Scientist: The target is PqqD, a bacterial pyrroloquinoline quinone biosynthesis protein: MKCLQRNPDIVWRHEKRREQEILKALEGGEDVSDRGSVILIISGMMHQLNLVGGAVWDLCDGSRTLDQIVDEMARDFDVEREILREDVEEFVNDLVERGWLAHV

The starting binder is a nanobody, numbered sequentially along its chain: EVQLQASGGGLVQAGGSLRLSCAASRSVQTMYSVGWYRQAPGKQRELVASIYINGITNYPDSVKGRFAISRDNAENTVYLQMNSLKPEDTAVYYCNTEDWSMEQFWGQGTQVTVSS

Predicted starting complex, target first:
């Protein structure tokens, strides 16, 4: 099974301070919608990923297969693994189609 | 692309209850967030309930203790149970979800009218 890797030509930034603020707000029962933790610059356009999308993006460093990514994600979320796998796969496939991720 | 279908609105007397449903075209268990918003005429749209992927819920003080959001993963549906309804709860109610790339998807609104 191939591993997933971020396109090295993409400039991106993990906003660690913002991520911690979002995690604190979430645990405190505050609204965290529309708050991104990872910023990508692609073709001059800014894109953002939230805590979940950002977590997947962080794991795509070329060292993990899809199933390994799902296993790590499942530790953080109380979600049935097969449901999570389906959505992680769909998200990853979309990013691969966009050229943001690649199989290596 | 997420399609959302809200239903369950109607006319109810003050003190009554109503349950809104938001059926989704994909699994609700893995949605980063699902929220219910309302907008009364001449007012800004406001959040009235949200549920996040980790199961944590959020409510503003105006509805806390009266409204409850829940999800049914088998039916891909999110509910808003509204109890002890007041005339000021009268509004068009919308459900929304945010995907992992922060794109927002909205259902069509459903009218809730609370009479005195």
């Amino acid at each position: 099974m191939k591993c997933l890797q971020r396109n090295p030509d993409i400039v991106w930034r993990h906003e660690k301070r913002r991520e911690q603020e979002i995690l604190k707000a979430l645990e405190g029962g505050e609204d965290v919608s529309d708050r991104g933790s990872v910023i990508l610059i692609i073709s001059g356009m800014m894109h953002q990923l939230n805590l979940v999308g950002g977590a997947v993006w962080d794991l795509c460093d070329g060292s993990r297969t899809l199933d390994q990514i799902v296993d790590e994600m499942a530790r953080d979320f109380d979600v049935e693994r097969e449901i999570l796998r389906e959505d992680v796969e769909e998200f990853v496939n979309d990013l691969v189609e966009r050229g943001w991720l690649a199989h290596v | 692309e997420v399609q959302l279908q809200a239903s369950g609105g109607g006319l109810v007397q003050a003190g009554g209850s109503l349950r809104l449903s938001c059926a989704a075209s994909r699994s609700v268990q893995t949605m980063y967030s699902v929220g219910w918003y309302r907008q009364a005429p001449g007012k800004q749209r406001e959040l009235v309930a949200s549920i996040y992927i980790n199961g944590i819920t959020n409510y503003p003080d105006s509805v806390k203790g009266r409204f409850a959001i829940s999800r049914d993963n088998a039916e891909n549906t999110v509910y808003l149970q509204m109890n002890s309804l007041k005339p000021e709860d009268t509004a068009v109610y919308y459900c929304n979800t945010e995907d992992w790339s922060m794109e927002q998807f909205w259902g069509q609104g459903t009218q809730v009218t609370v009479s005195s």

How does it sit?

Colleague: All structures and changes in binding here are computed, not measured. CDR1 meets the target's V79–E90 stretch and N50–V52, while CDR2 lies against L26–V32, V52 and F77. In CDR3, W100 nestles among the target's V52, G53, V56, D87, V88 and F91, and M102 covers D34–G36 and Q48–N50.

Scientist: The first trial is Y32R+S101T. The binder's Y32 rests on the target's V32 and N50–V52, while S101 grazes Q48, L49 and F91. What happens?

Colleague: It ranks far worse, with no reliable pose. A charge may be unwelcome on Y32's largely nonpolar patch, but the substitutions aren't separated.

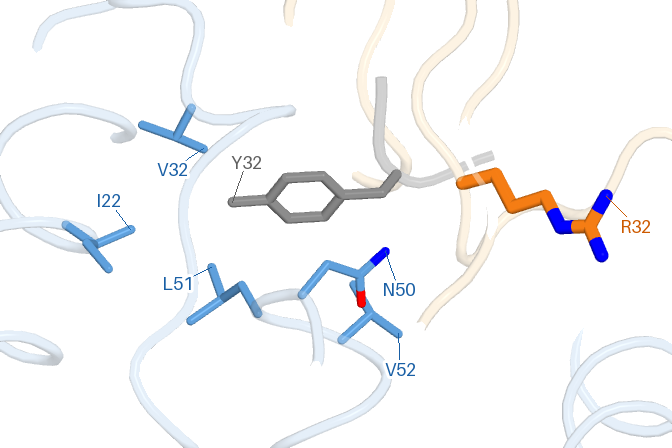
Y32R near the target's V32 and N50–V52, with the old side chain gray, the new orange and target residues blue. Each close-up shows one of several predicted models, with close polar atoms joined by dashes; some don't hold up in repeat predictions, and the text doesn't count them.

Scientist: And S27K, where the CDR1 serine just brushes the target's I83 and D87?

Colleague: Predicted binding is far weaker, and the placement becomes uncertain. Such sparse contacts don't explain why.

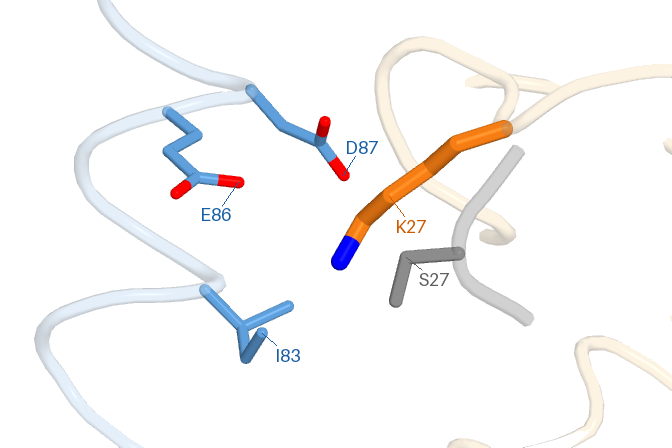
S27K overlaid on the earlier pose, near the target's I83, E86 and D87.

Scientist: What about T30S+I53K? T30 touches the target's I83 and L84 and hydrogen-bonds to D87; I53 leans on V52 and F77.

Colleague: The pair is predicted to destabilize the complex greatly, leaving no dependable pose. Serine drops a methyl and lysine brings charge to a greasy surface; either could be responsible.

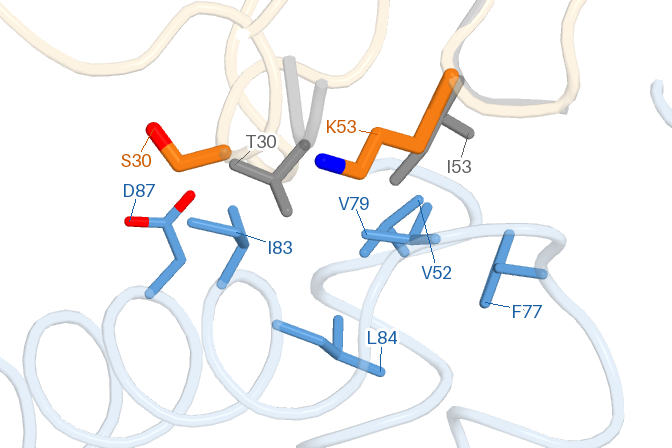
T30S+I53K overlaid on the earlier pose, near the target's V52, F77, I83 and D87.

Scientist: I56Y changes a CDR2 residue that skims the target's L26, E27 and G29. How does it fare?

Colleague: It ranks better and becomes the incumbent, the best design so far. Tyrosine lies against L26 and E27, probably because its ring reaches more of that helix.

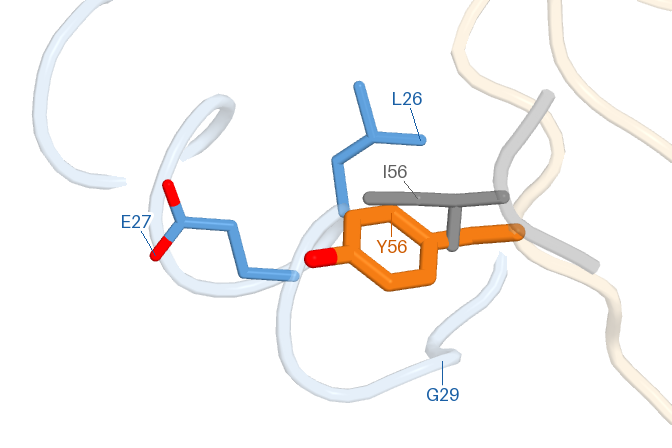
I56Y beside the target's L26, E27 and G29.

Scientist: R26 in CDR1 forms salt bridges with the target's D87 and E90. What does R26L do?

Colleague: It is predicted to weaken binding severely, and no clear pose emerges. Leucine cannot pair with those acids, which likely matters in this design.

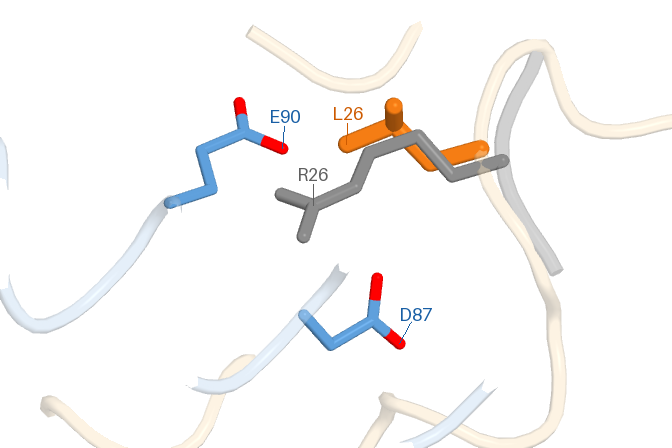
R26L overlaid on the earlier pose, near the target's D87 and E90.

Scientist: And Q29E+S101Q? Q29 touches the target's V79 and hydrogen-bonds to E80's backbone; S101 still grazes Q48, L49 and F91.

Colleague: That ranks far worse. E29 keeps its contacts, and Q101 meets L49 and F91 and hydrogen-bonds to D94. The contacts don't explain the drop, though negative charge near E80 may repel.

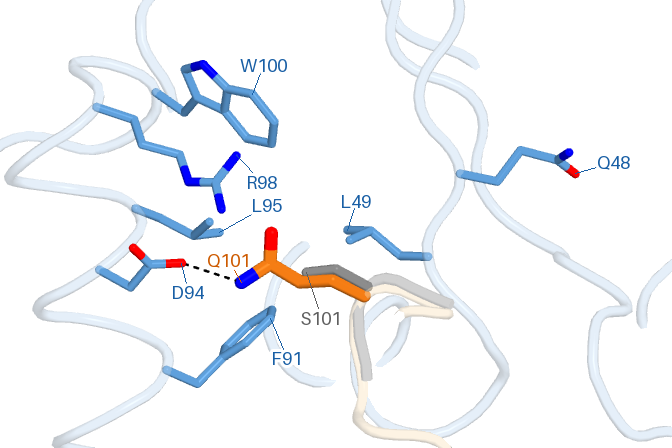
S101Q near the target's L49, F91 and D94.

Scientist: What of T30V? The threonine contacts the target's V79, I83, L84 and D87, hydrogen-bonding to the last.

Colleague: Predicted binding is essentially unchanged, so the incumbent stays. Valine keeps I83, L84 and D87 without the hydrogen bond, suggesting the branched shape matters more than the hydroxyl.

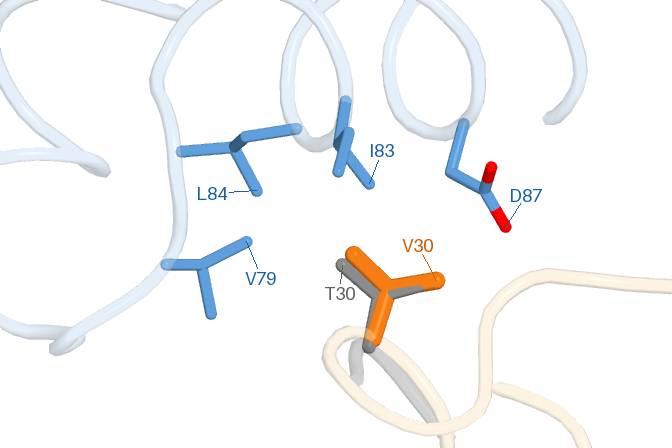
T30V among the target's V79, I83, L84 and D87.

Scientist: Next is E98Q+S101T. E98 hydrogen-bonds to the target's N50 and D34's backbone, close to D34's like charge. S101 has its light contacts with Q48, L49 and F91.

Colleague: Predicted binding is stronger, and both substitutions carry forward. Q98 bonds to N50 and the target's S33 backbone, while T101 settles against L49 and F91. Relieved repulsion and added packing could each help. S101T's acceptance here also points toward Y32R as the first trial's problem.

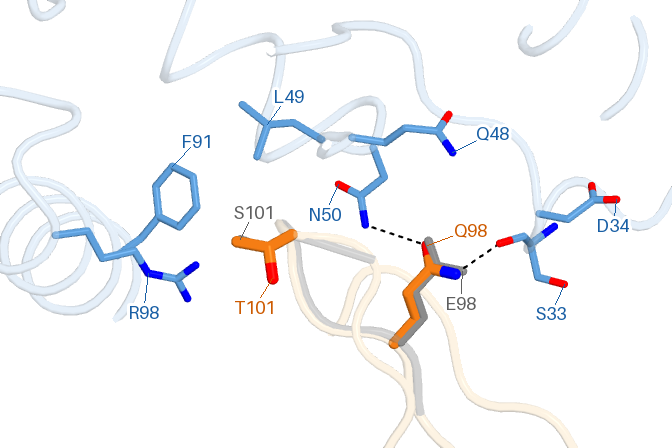
E98Q+S101T near the target's S33, D34, L49, N50 and F91.

Scientist: How about Y32F+Y52D+M102P? Y32 lies on the target's N50–V52. Y52 touches L26 and V32 and hydrogen-bonds to D31 and the V32 and S33 backbone. M102 spans D34–G36 and Q48–N50.

Colleague: The variant ranks far worse and can't be placed with confidence. Aspartate near D31 may repel, and proline may bend CDR3 while covering less surface, but blame can't be assigned.

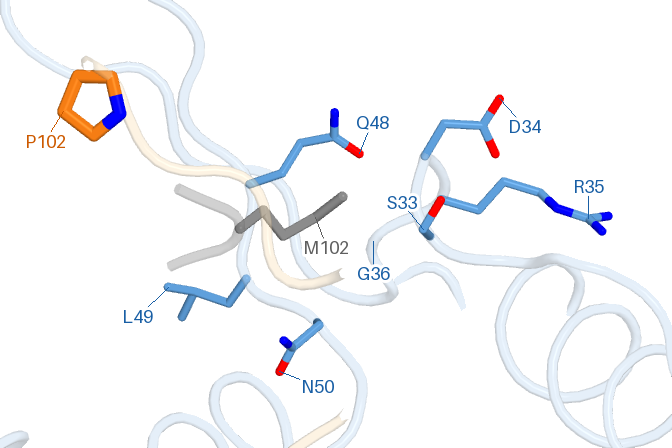
M102P overlaid on the earlier pose, near the target's D34–G36 and Q48–N50.

Scientist: And S33L+N58G+D99E? The binder's S33 now has no steady contact, N58 lies on the target's G29–D31, and D99's backbone hydrogen-bonds to N50.

Colleague: Together they are predicted to stabilize the complex, giving a new incumbent. L33 meets the target's V32 and S33, G58 only skims L26 and E27, and E99 keeps the backbone bond. Framework Y37 gains packing and a hydrogen bond with D31, and Y52 trades V32 for a bond to E19. R26 loses its D87 salt bridge, so that pairing appears dispensable here. The interface seems to resettle, with no single substitution earning the credit.

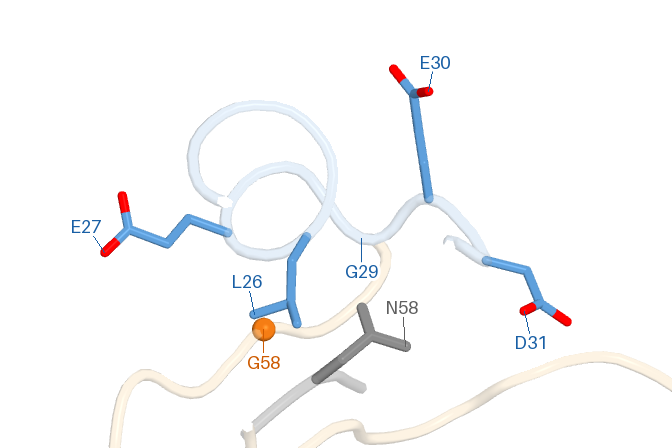
N58G beside the target's L26, E27 and G29–D31.

Scientist: What does Y52D do alone? Y52 now rests on the target's E19, L23 and L26, hydrogen-bonding to E19.

Colleague: Predicted binding is much weaker. Aspartate hardly reaches L23 and L26, Y32 loses the target's V52, and Q98 loses its hydrogen bonds. A short acid probably suits neither the leucines nor nearby E19.

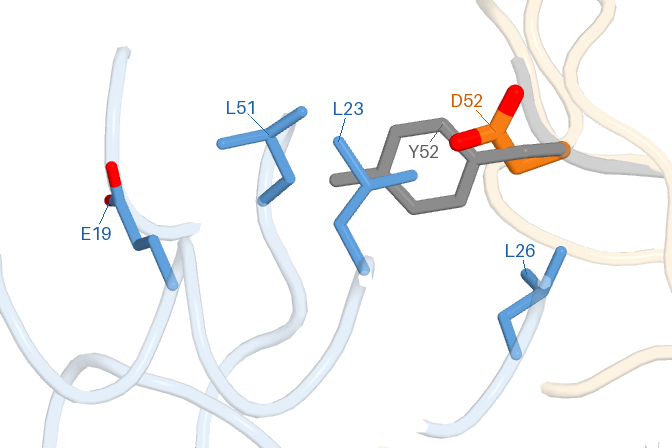
Y52D near the target's E19, L23 and L26.

Scientist: And S50N, where the CDR2 serine sits against the target's L26?

Colleague: It ranks worse. Asparagine still touches L26, but the binder's L33 loses the target's S33, perhaps because the larger side chain crowds this spot.

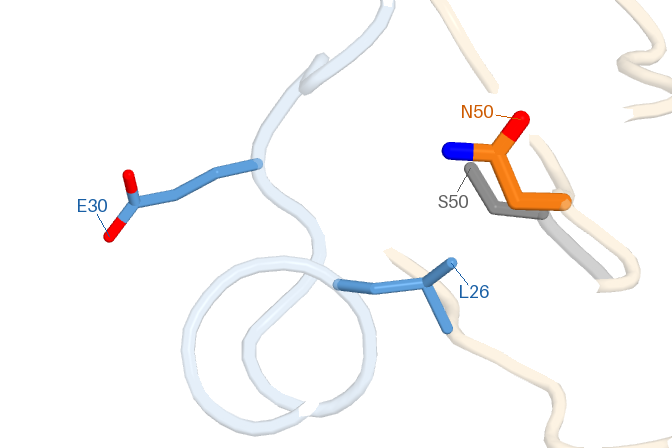
S50N near the target's L26 and E30.

Scientist: Consider Y52V+G58L+W100H. Y52 holds the target's E19, L23 and L26, and G58 skims L26 and E27. W100 fills its pocket around V52 and F91, with a backbone bond to N50.

Colleague: These are predicted to weaken binding greatly, with no trustworthy pose. Smaller, more polar histidine may underfill the pocket, though the other substitutions could contribute.

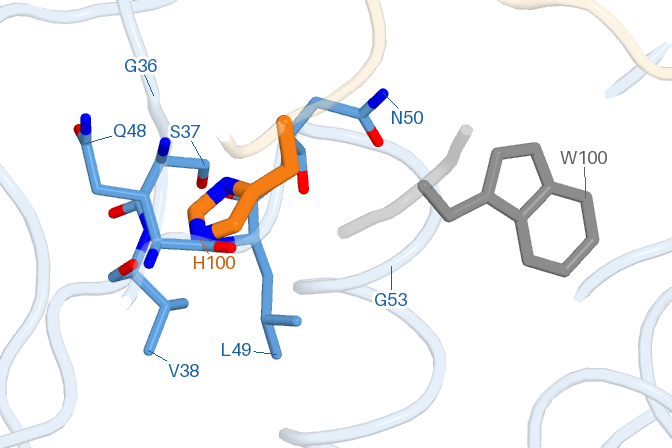
W100H overlaid on the earlier pose, near the target's Q48–N50 and G53.

Scientist: What about Q29R+E99N+T101Q? Q29 touches the target's V79 and bonds to E80's backbone, E99's backbone bonds to N50, and T101 contacts L49 and F91.

Colleague: Predicted binding is weaker. R29 keeps V79 but loses the E80 bond, while N99 keeps its backbone bond. Q101 exchanges L49 for L95 and a bond to D94. W100 gains contact with N50, but I53 loses V52. The losses may outweigh the gains.

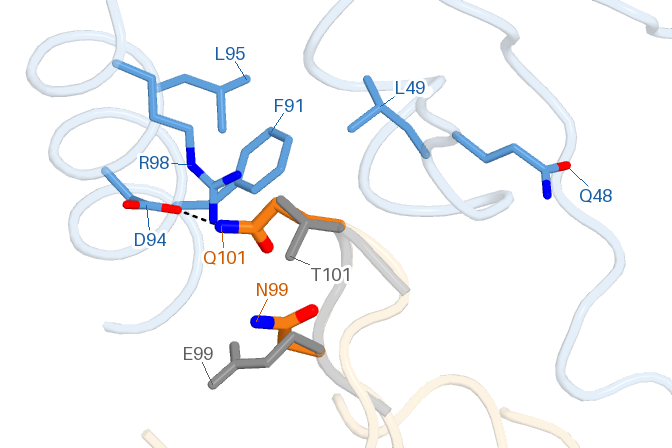
E99N+T101Q near the target's L49, F91, D94 and L95.

Scientist: And Y52N+I53F+T57F? Y52 has the target's E19, L23 and L26, I53 leans on V52 and F77, and T57 brushes L26 and E27.

Colleague: It ranks about level, so the incumbent stays. N52 keeps only L26, F53 adds L51, and F57 remains peripheral. W100 gains contact with N50, and Q104 bonds to the target's S33. Those gains may offset the lost tyrosine, or neutral asparagine may simply fit better than aspartate.

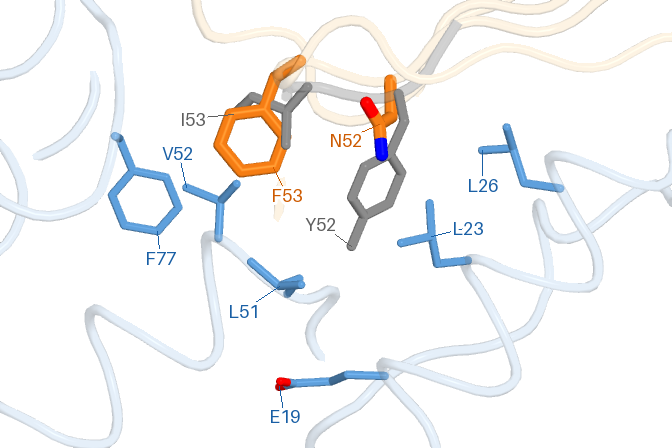
Y52N+I53F near the target's E19, L26, L51, V52 and F77.

Scientist: How does Y32R+G58K fare, with Y32 on the target's N50–V52 and G58 skimming L26 and E27?

Colleague: It is predicted to destabilize the complex sharply, and the pose is unresolved. Arginine at 32 is again suspect, though never tried alone, and lysine may need room that glycine doesn't.

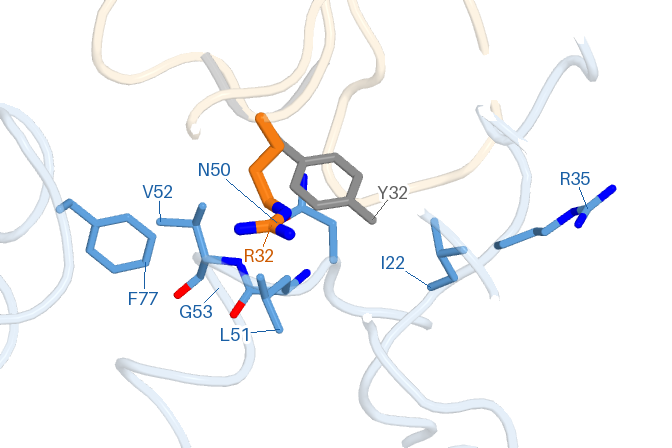
Y32R overlaid on the earlier pose, near the target's N50–V52 and F77.

Scientist: Which design is best overall?

Colleague: The one carrying S33L+I56Y+N58G+E98Q+D99E+S101T. It ranks far better than the start, with a confidently predicted interface in which Y56 now rests on the target's L23: EVQLQASGGGLVQAGGSLRLSCAASRSVQTMYLVGWYRQAPGKQRELVASIYINGYTGYPDSVKGRFAISRDNAENTVYLQMNSLKPEDTAVYYCNTQEWTMEQFWGQGTQVTVSS

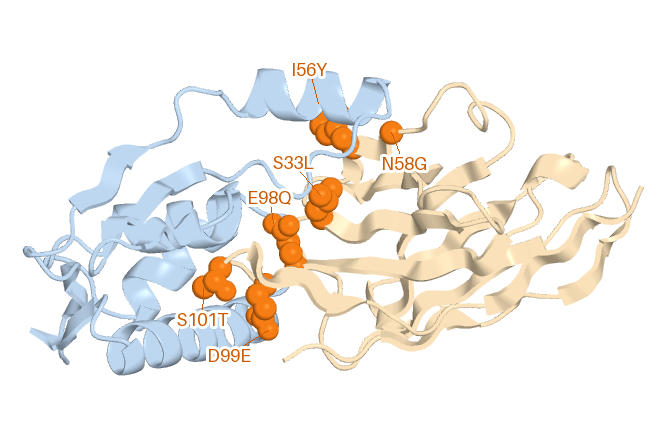
The final complex, with the target pale blue, the binder pale orange and changed side chains as orange spheres.

Scientist: So what does this target want from a binder?

Colleague: The predictions favor nonpolar cover for its hydrophobic patches: W100 in the V52–F91 pocket, M102 across Q48–N50, Y32 on L51 and V52, and isoleucine or perhaps phenylalanine at 53 against F77. They favor tyrosine at 56 and a small residue at 50 along the L23–L26 helix, and threonine or valine at 30 against I83 and L84. Hydrogen bonds run from Y52 to E19, Y37 to D31, Q29 to E80 and CDR3 to N50. Neutral Q98 with T101, and L33 with G58 and E99, are favored as sets.

The predictions disfavor aspartate at 52, asparagine at 50, lysine at 27 and, at least in the earlier pose, leucine at 26. Less certainly, since these came only in combinations, they argue against positive charge at 32 or 53, charge at 29, bulk at 58, histidine at 100, glutamine at 101 and proline at 102.